# Shaping a nanobody against endolysin

Target endolysin: MAKFKLNEQRRAFLDAIAYCEGTDNGRQQTRNHGYDVVVGGSLFSDYSKHPDRLVRLRPGLSSTAAGRYQLLSRYYDVYKKQLGLPDFGPDSQDQIALQQISERKALEDIDAGRIESAVAKCNKTWASLPGSPYGQHTYSMAVFLEQFRKAGGKVAA

Starting nanobody: QVQLVESGGGMVQPGGSLRLSCAASGFDFSIYSFSWVRRAPGKGPEWVSYINDYGLITLYADSVKGRFTISRDNAKNTLYLQMNSLKPEDTALYYCARHLGPGTYLDYWGQGTQVTVSS

Modelled complex:
């Protein structure tokens, strides 16, 4: 039984993360909404586990990020055990992302439509999010909110 | 400028304990993840332990699991490695290293602190 319910607000937030991470943005090749994407744009097909593929993106920068929300391989065994996950399939990837959001204390913000607050808490987990402090490519809050709303999310007045 | 300064190394007998510290300055320590990496004589770098920015996720190499504990104090901008049940094969120069954002890349390293385990 999944730990987290995936209501409409949470689905929209995950969809906006996937857009910003580049896995489900209408441009990245994917057979399944970005759940099969390895960092750098190649795909994997075996959902029984995290692909654990180290990709050299440029001199001095490598990553093992994989899946719709670009989970690093070093985290997979911890979350698989903590959440009782059977695999690295789409449902498992969603549960890991929701657990990461919960660790940042942003689930209530998402449910309540306090999306700017949720993004500010989560932009240390996903470096592409608005205001992320690491000097990497980020999207504007306007773009994030546009994607959130397109996915059916509601922003509080 | 980013600075990482390790301390707490020394000579100990097998079975002994040491606590390493890494003092950070020049950046917001609380938003970065860190690793301890060691380099034994004549060998390349070996990853030892990892801790995420809020301290909940810790990881260890199999060779040190159960003997070493990584921790951090974000109020003091300090990373720690408690090393118990030390063995001669733990002899190495120990570095703290900062991860670039949530990724795997280590962008800044300290100068290291020497740990020598010998009878």
């Amino acid at each position: 039984m999944a730990k987290f319910k995936l209501n409409e607000q949470r689905r929209a937030f995950l969809d906006a993360i996937a857009y910003c991470e580049g896995t489900d943005n209408g441009r990245q090749q994917t057979r399944n909404h970005g759940y099969d994407v390895v960092v750098g744009g190649s795909l994997f097909s075996d959902y029984s586990k995290h692909p654990d593929r180290l990709v050299r993106l440029r001199p001095g920068l490598s990553s093992t990020a994989a899946g719709r929300y670009q989970l690093l391989s070093r985290y997979y065994d911890v979350y698989k055990k903590q959440l009782g996950l059977p695999d690295f399939g789409p449902d498992s990837q969603d549960q890991i992302a929701l657990q990461q959001i919960s660790e940042r204390k942003a689930l209530e913000d998402i449910d309540a439509g306090r999306i700017e607050s949720a993004v500010a808490k989560c932009n240390k987990t996903w470096a592409s999010l608005p205001g992320s402090p690491y000097g990497q490519h980020t999207y504007s809050m306007a773009v994030f909110l546009e994607q959130f709303r397109k996915a059916g999310g509601k922003v509080a007045a | 400028q980013v600075q990482l300064v390790e301390s707490g190394g020394g000579m100990v007998q097998p079975g002994g304990s040491l606590r390493l510290s890494c003092a950070a300055s020049g950046f917001d320590f609380s938003i970065y993840s860190f690793s301890w990496v060691r380099r034994a004589p004549g060998k390349g770098p070996e990853w030892v332990s990892y801790i995420n920015d809020y301290g909940l996720i810790t990881l260890y190499a199999d060779s040190v699991k159960g003997r070493f504990t990584i921790s951090r104090d974000n109020a003091k901008n300090t990373l720690y490695l408690q090393m118990n049940s030390l063995k001669p094969e733990d002899t190495a120069l120990y570095y703290c290293a900062r991860h670039l954002g949530p990724g795997t890349y280590l962008d800044y390293w300290g100068q290291g602190t020497q740990v020598t385990v010998s009878s």

The site combines target helices carrying R74, Y75, E103, R104 and K124, a strand around S62, and a loop bearing Y134. The nanobody's CDR1 loop meets Y134, CDR2 lies against the helices, and CDR3 reaches from the strand to Y134.

All structures and binding effects here are computed, not measured. Numbering is sequential along each chain, with no antibody scheme. Each candidate is compared with the parent sequence, the best design so far. Below, residues are the binder's unless marked as the target's.

## CDR2 and CDR1

Problem: What is the predicted effect of I to R at position 57 on binding?

Solution: Neutral, so the parent sequence stays. Arginine trades packing on target Y75 for contact with target Y79, a hydrogen bond to target Q82 and a salt bridge to target E103. I31 also stops packing on target Y134, so gains and losses may cancel.

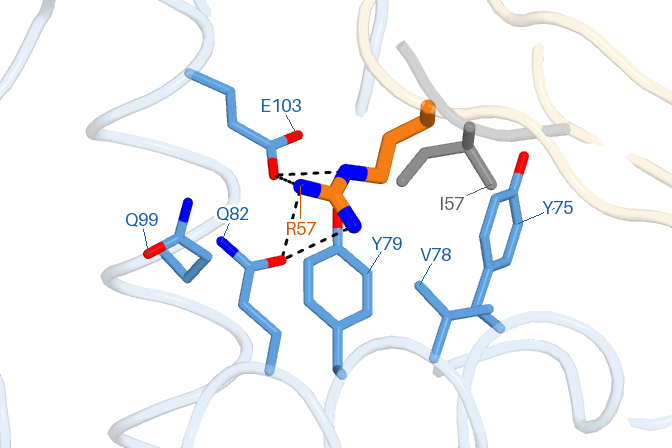
I to R at position 57, old side chain gray and new orange, with target Y75, Y79, Q82 and E103 in blue. Dashes in these pictures mark polar contacts in a single prediction; the text goes by what most predictions agree on, which may be fewer bonds.

Problem: What do I to L at position 31 and L to F at position 100 do to predicted affinity?

Solution: They lower it. I31 nestles against target K124, P133 and Y134, while L100 only grazes the target. The candidate cannot be placed reliably, leaving the cause open.

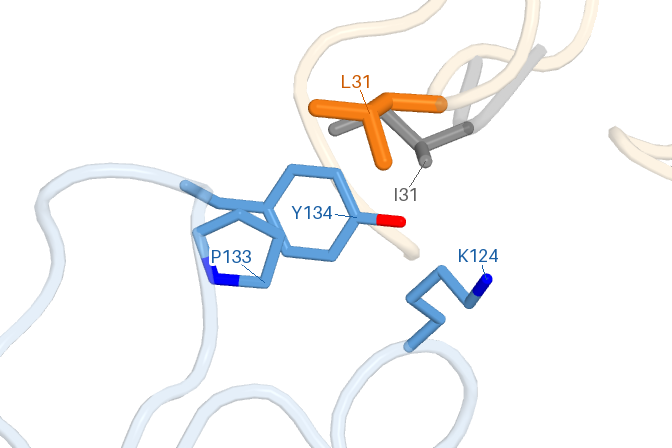
I to L at position 31, beside target K124, P133 and Y134.

Problem: Is the computed effect of I to Y at position 31 with L to R at position 56 positive, negative or null?

Solution: Negative. Larger side chains replace I31, by the target's Y134 loop, and L56, against target E103. Crowding is possible, but there is no dependable structure to check.

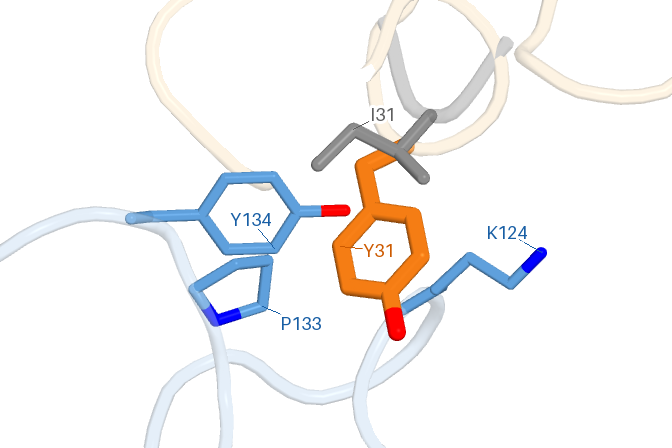
I to Y at position 31, with target K124, P133 and Y134.

## CDR3 and CDR2

Problem: How does predicted affinity change with P to Y at position 102?

Solution: It falls sharply. Proline tucks against target T125, A127 and Y134. Tyrosine may be too large for that space, though its placement is uncertain.

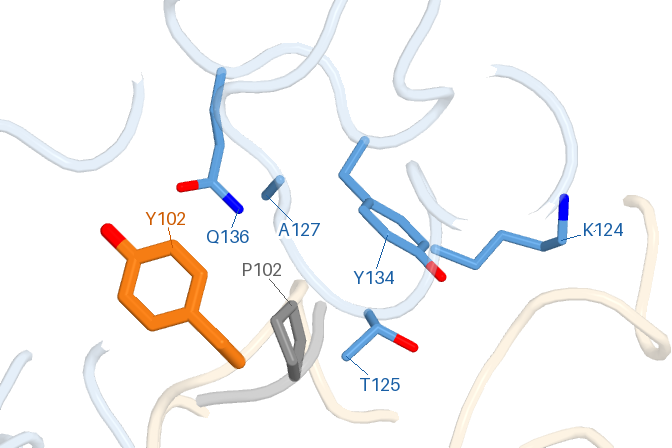
P to Y at position 102, near target T125, A127 and Y134.

Problem: Do G to M at position 101 and P to H at position 102 weaken or strengthen the modelled grip?

Solution: Neither. Methionine adds packing on target L61, Y134 and Q136. Histidine swaps proline's packing for hydrogen bonds with target R74, K124 and Y134, while Y105 loses target L61. The parent sequence stays.

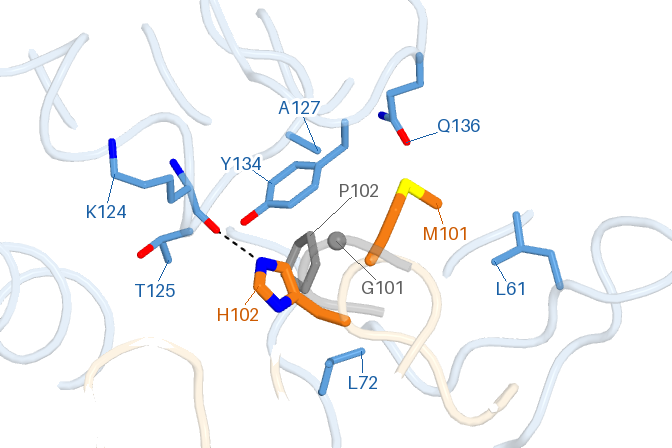
G to M at position 101 and P to H at position 102, with target L61, K124, Y134 and Q136.

Problem: What is the predicted effect of L to E at position 59 with L to T at position 100?

Solution: Negative. L59 rests on target R74, and L100 makes little contact. Glutamate could in principle pair with that arginine, but no trustworthy arrangement emerges to explain the result.

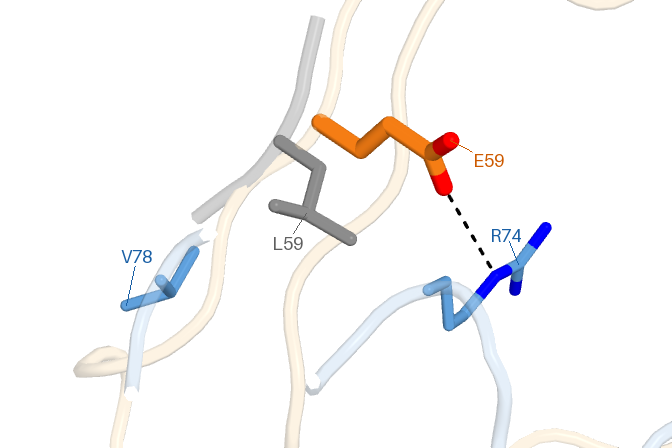
L to E at position 59, beside target R74 and V78.

Problem: What do Y to E at position 54 and P to I at position 102 do to expected affinity?

Solution: They lower it greatly. Y54 hydrogen-bonds to target E103, which might repel a glutamate, and proline's fit against target A127 is also at stake. With the new geometry unresolved, neither mutation can be singled out.

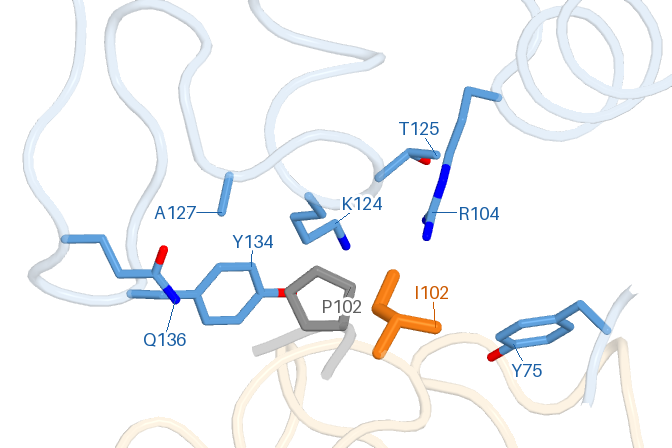
P to I at position 102, near target T125, A127 and Y134.

## Along the target's helices

Problem: Is the effect of Y to F at position 50 on predicted affinity positive, negative or null?

Solution: Positive, and the mutation is carried forward. Removing the hydroxyl costs a hydrogen bond to target Y75, but the ring now packs against both target R74 and Y75, and I57 gains target Y79. Packing appears to be worth more than that bond.

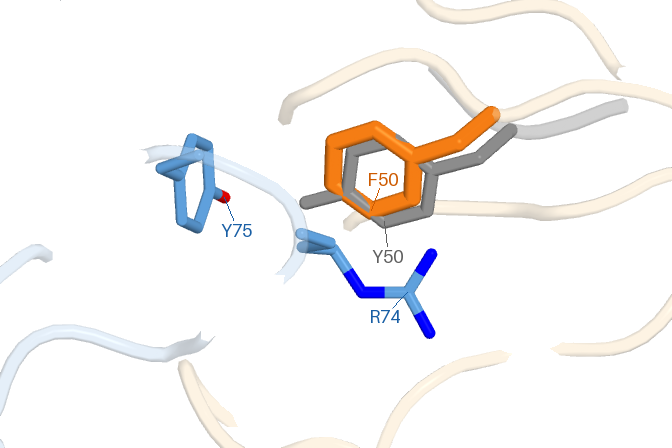
Y to F at position 50, with target R74 and Y75.

Problem: How does predicted affinity respond to I to F at position 57 with P to N at position 102?

Solution: It falls. Phenylalanine adds target V78 to its neighbors, but asparagine replaces proline's packing with a hydrogen bond to the target's T125 backbone. Y105 also loses target L61. The lost packing may outweigh the gains.

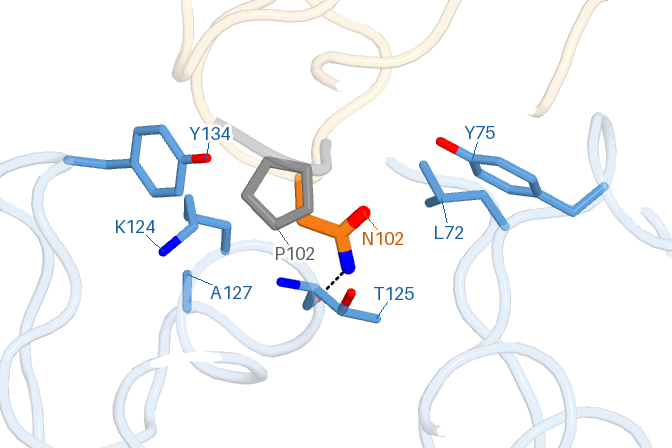
P to N at position 102, among target T125, A127 and Y134.

Problem: Does Y to V at position 54 weaken or strengthen the modelled grip?

Solution: It weakens it. Tyrosine lies against target E103 and R104 and hydrogen-bonds to the former. Valine merely brushes the arginine, suggesting it is too short. L59 also loses contact with target V78.

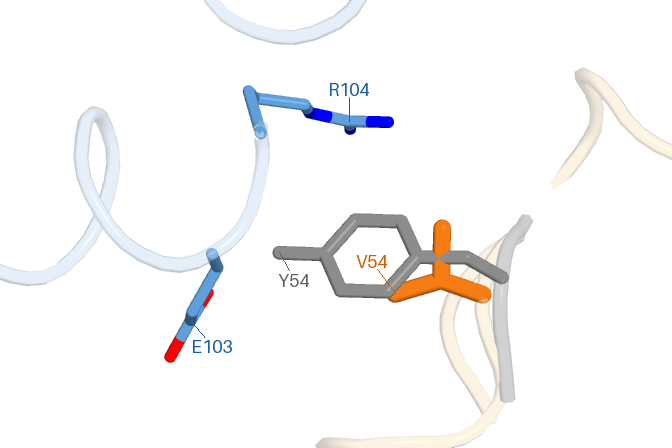
Y to V at position 54, beside target E103 and R104.

## Between strand and helices

Problem: What is the predicted effect of T to D at position 104 on binding?

Solution: Strongly positive, and D104 joins the parent sequence. Threonine hydrogen-bonds to the target's S62 backbone. Aspartate instead bonds to the backbone and side chain of target T64, keeps contact with target L72, and forms a salt bridge with target R74. This pairing of charges, braced by hydrogen bonds, probably explains the gain.

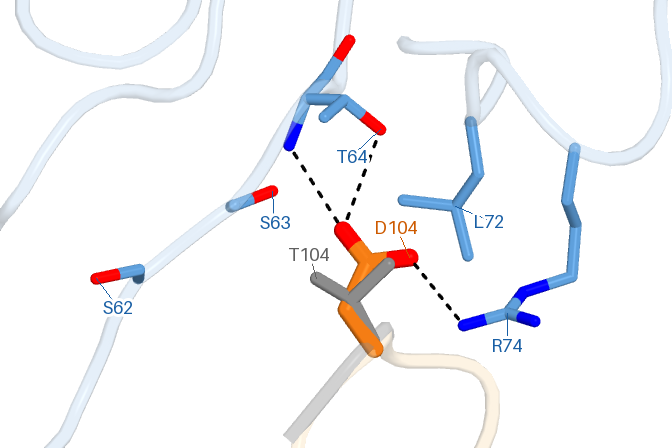
T to D at position 104, with target S62, T64, L72 and R74.

Problem: What do Y to L at position 54 and G to S at position 103 do to computed affinity?

Solution: They raise it, and both are kept. Leucine retains packing on target E103 and R104 without tyrosine's hydrogen bond. Serine, like glycine, only skims target L72. These contacts do not explain the improvement.

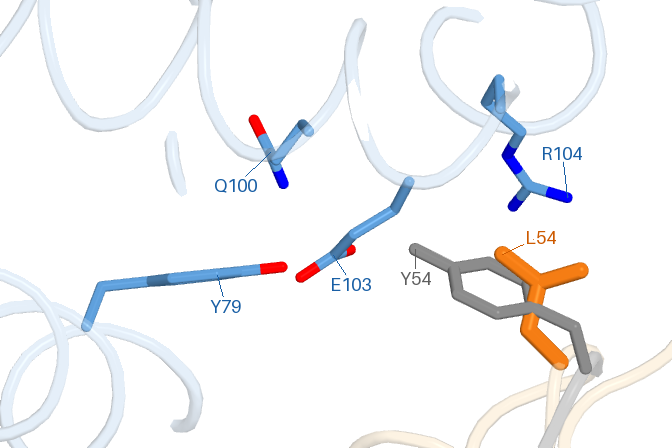
Y to L at position 54, near target E103 and R104.

Problem: Is the predicted effect of P to G at position 102 with D to T at position 104 positive, negative or null?

Solution: Strongly negative. Glycine gives up packing on target T125, A127 and Y134. Threonine loses the bond to target T64 and the salt bridge to target R74, undoing the earlier mutation. Both losses may contribute.

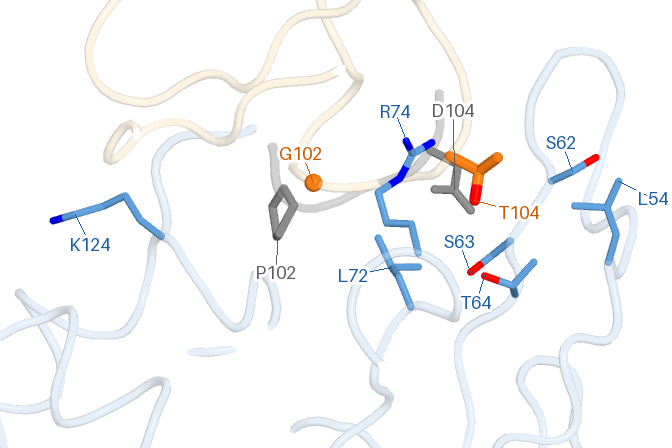
P to G at position 102 and D to T at position 104, with target T64, L72 and R74.

Problem: How does predicted affinity change with F to W at position 50 and N to Y at position 52?

Solution: It falls. Tryptophan meets target R74 and Y75 as phenylalanine does, and tyrosine turns a glancing contact with target Y75 into packing. The contacts offer no clear reason for the decline.

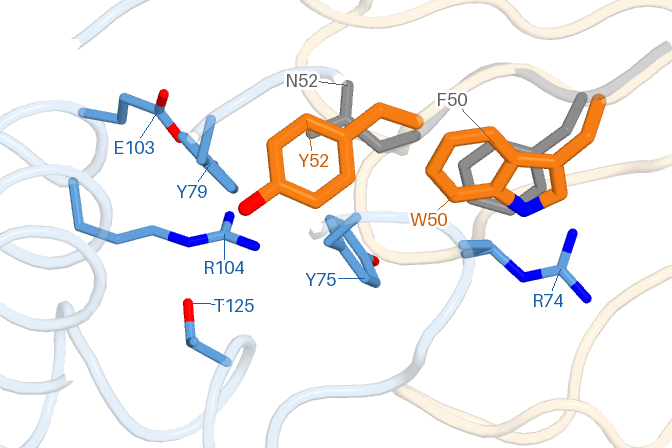
F to W at position 50 and N to Y at position 52, beside target R74 and Y75.

## The target's Y134 loop and the wider site

Problem: Do G to M at position 101 and P to V at position 102 loosen or tighten the modelled grip?

Solution: Neither, so the parent sequence stands. Methionine gains packing on target Y134 and Q136, while valine barely reaches proline's partners. One change may offset the other.

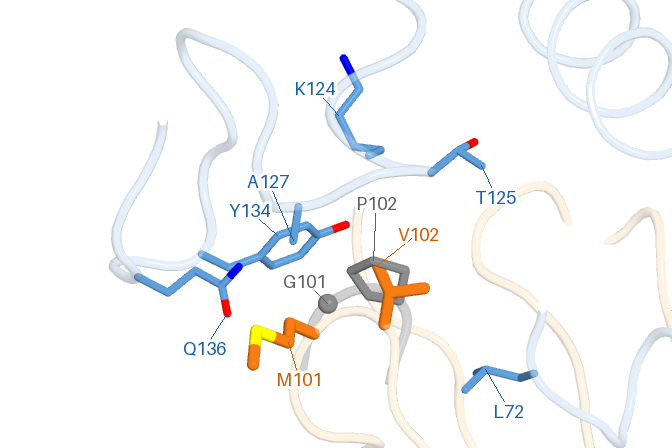
G to M at position 101 and P to V at position 102, with target A127, Y134 and Q136.

Problem: What is the expected effect on binding of F to W at position 50 with L to Q at position 54?

Solution: Strongly negative. Tryptophan again keeps target R74 and Y75. Glutamine retains target R104 but exchanges packing on target E103 for a hydrogen bond to its backbone. That may be a poor trade, though neither mutation is tested alone.

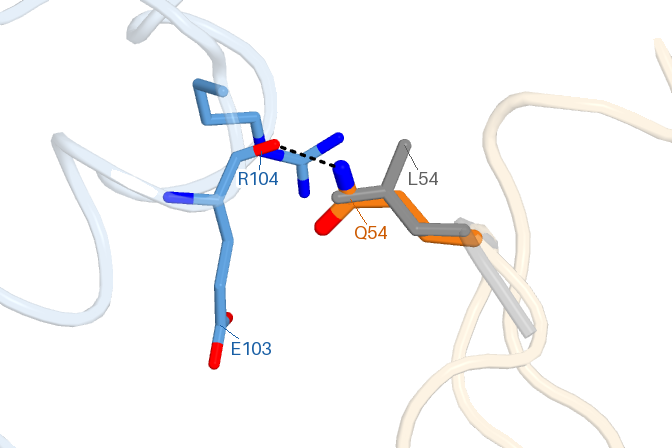
L to Q at position 54, beside target E103 and R104.

Problem: What do H to Y at position 99 and G to E at position 101 do to predicted affinity?

Solution: They raise it, and both are carried forward. Two marginal contacts become closer: tyrosine leans on target R74, and glutamate packs on target Y134 while its backbone hydrogen-bonds to target Q136. The S103 backbone also bonds to target R74. Together these seem to outweigh packing lost by P102 and D104.

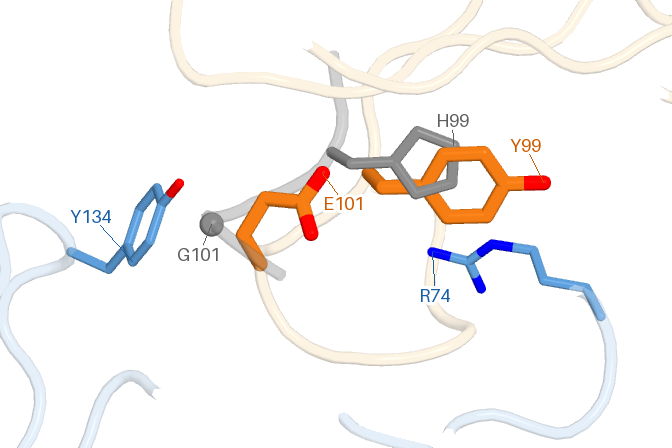
H to Y at position 99 and G to E at position 101, with target R74 and Y134.

Problem: Is the computed effect of E to I at position 101 with Y to M at position 105 positive, negative or null?

Solution: Null, so neither is kept. Isoleucine preserves the contact with target Y134 and the backbone bond to target Q136, suggesting that charge is dispensable here. Methionine keeps target G60 and L61 and adds target S62.

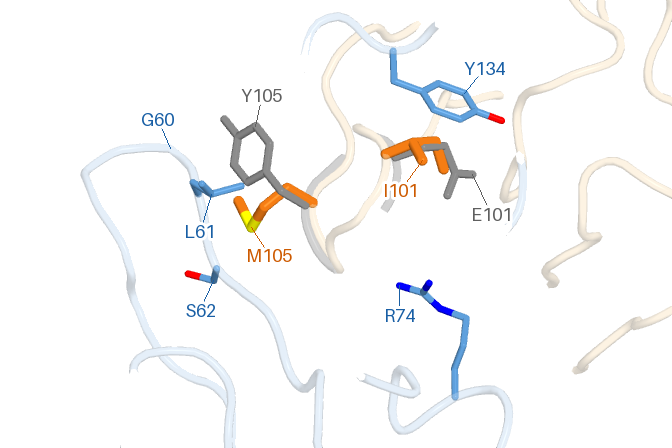
E to I at position 101 and Y to M at position 105, with target G60, L61, S62 and Y134.

## What this target wants

The best design carries F50, L54, Y99, E101, S103 and D104. It is predicted to bind far better than the start, with a confidently modelled interface.

Its sequence: QVQLVESGGGMVQPGGSLRLSCAASGFDFSIYSFSWVRRAPGKGPEWVSFINDLGLITLYADSVKGRFTISRDNAKNTLYLQMNSLKPEDTALYYCARYLEPSDYLDYWGQGTQVTVSS

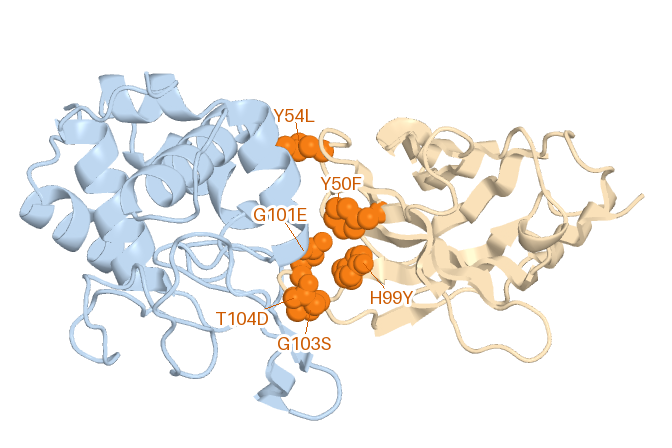
The final complex, target pale blue and binder pale orange, with side chains that differ from the start as orange spheres.

The predictions most clearly favor aspartate at position 104, pairing with target R74 and hydrogen-bonding to target T64. F50, L59 and Y99 pack around the same arginine. At position 50, phenylalanine is preferred to tyrosine, and both tryptophan candidates fare worse.

Beside the salt bridge from D53 to target R104, position 54 appears to need a hydrophobic side chain long enough to reach target E103 and R104. Leucine serves, whereas candidates with valine, glutamate or glutamine lose ground.

Near target Y134, the predictions favor keeping I31 and P102 and giving position 101 a side chain that can pack. They argue against tyrosine at position 102, and against assuming that a new hydrogen bond repays lost packing.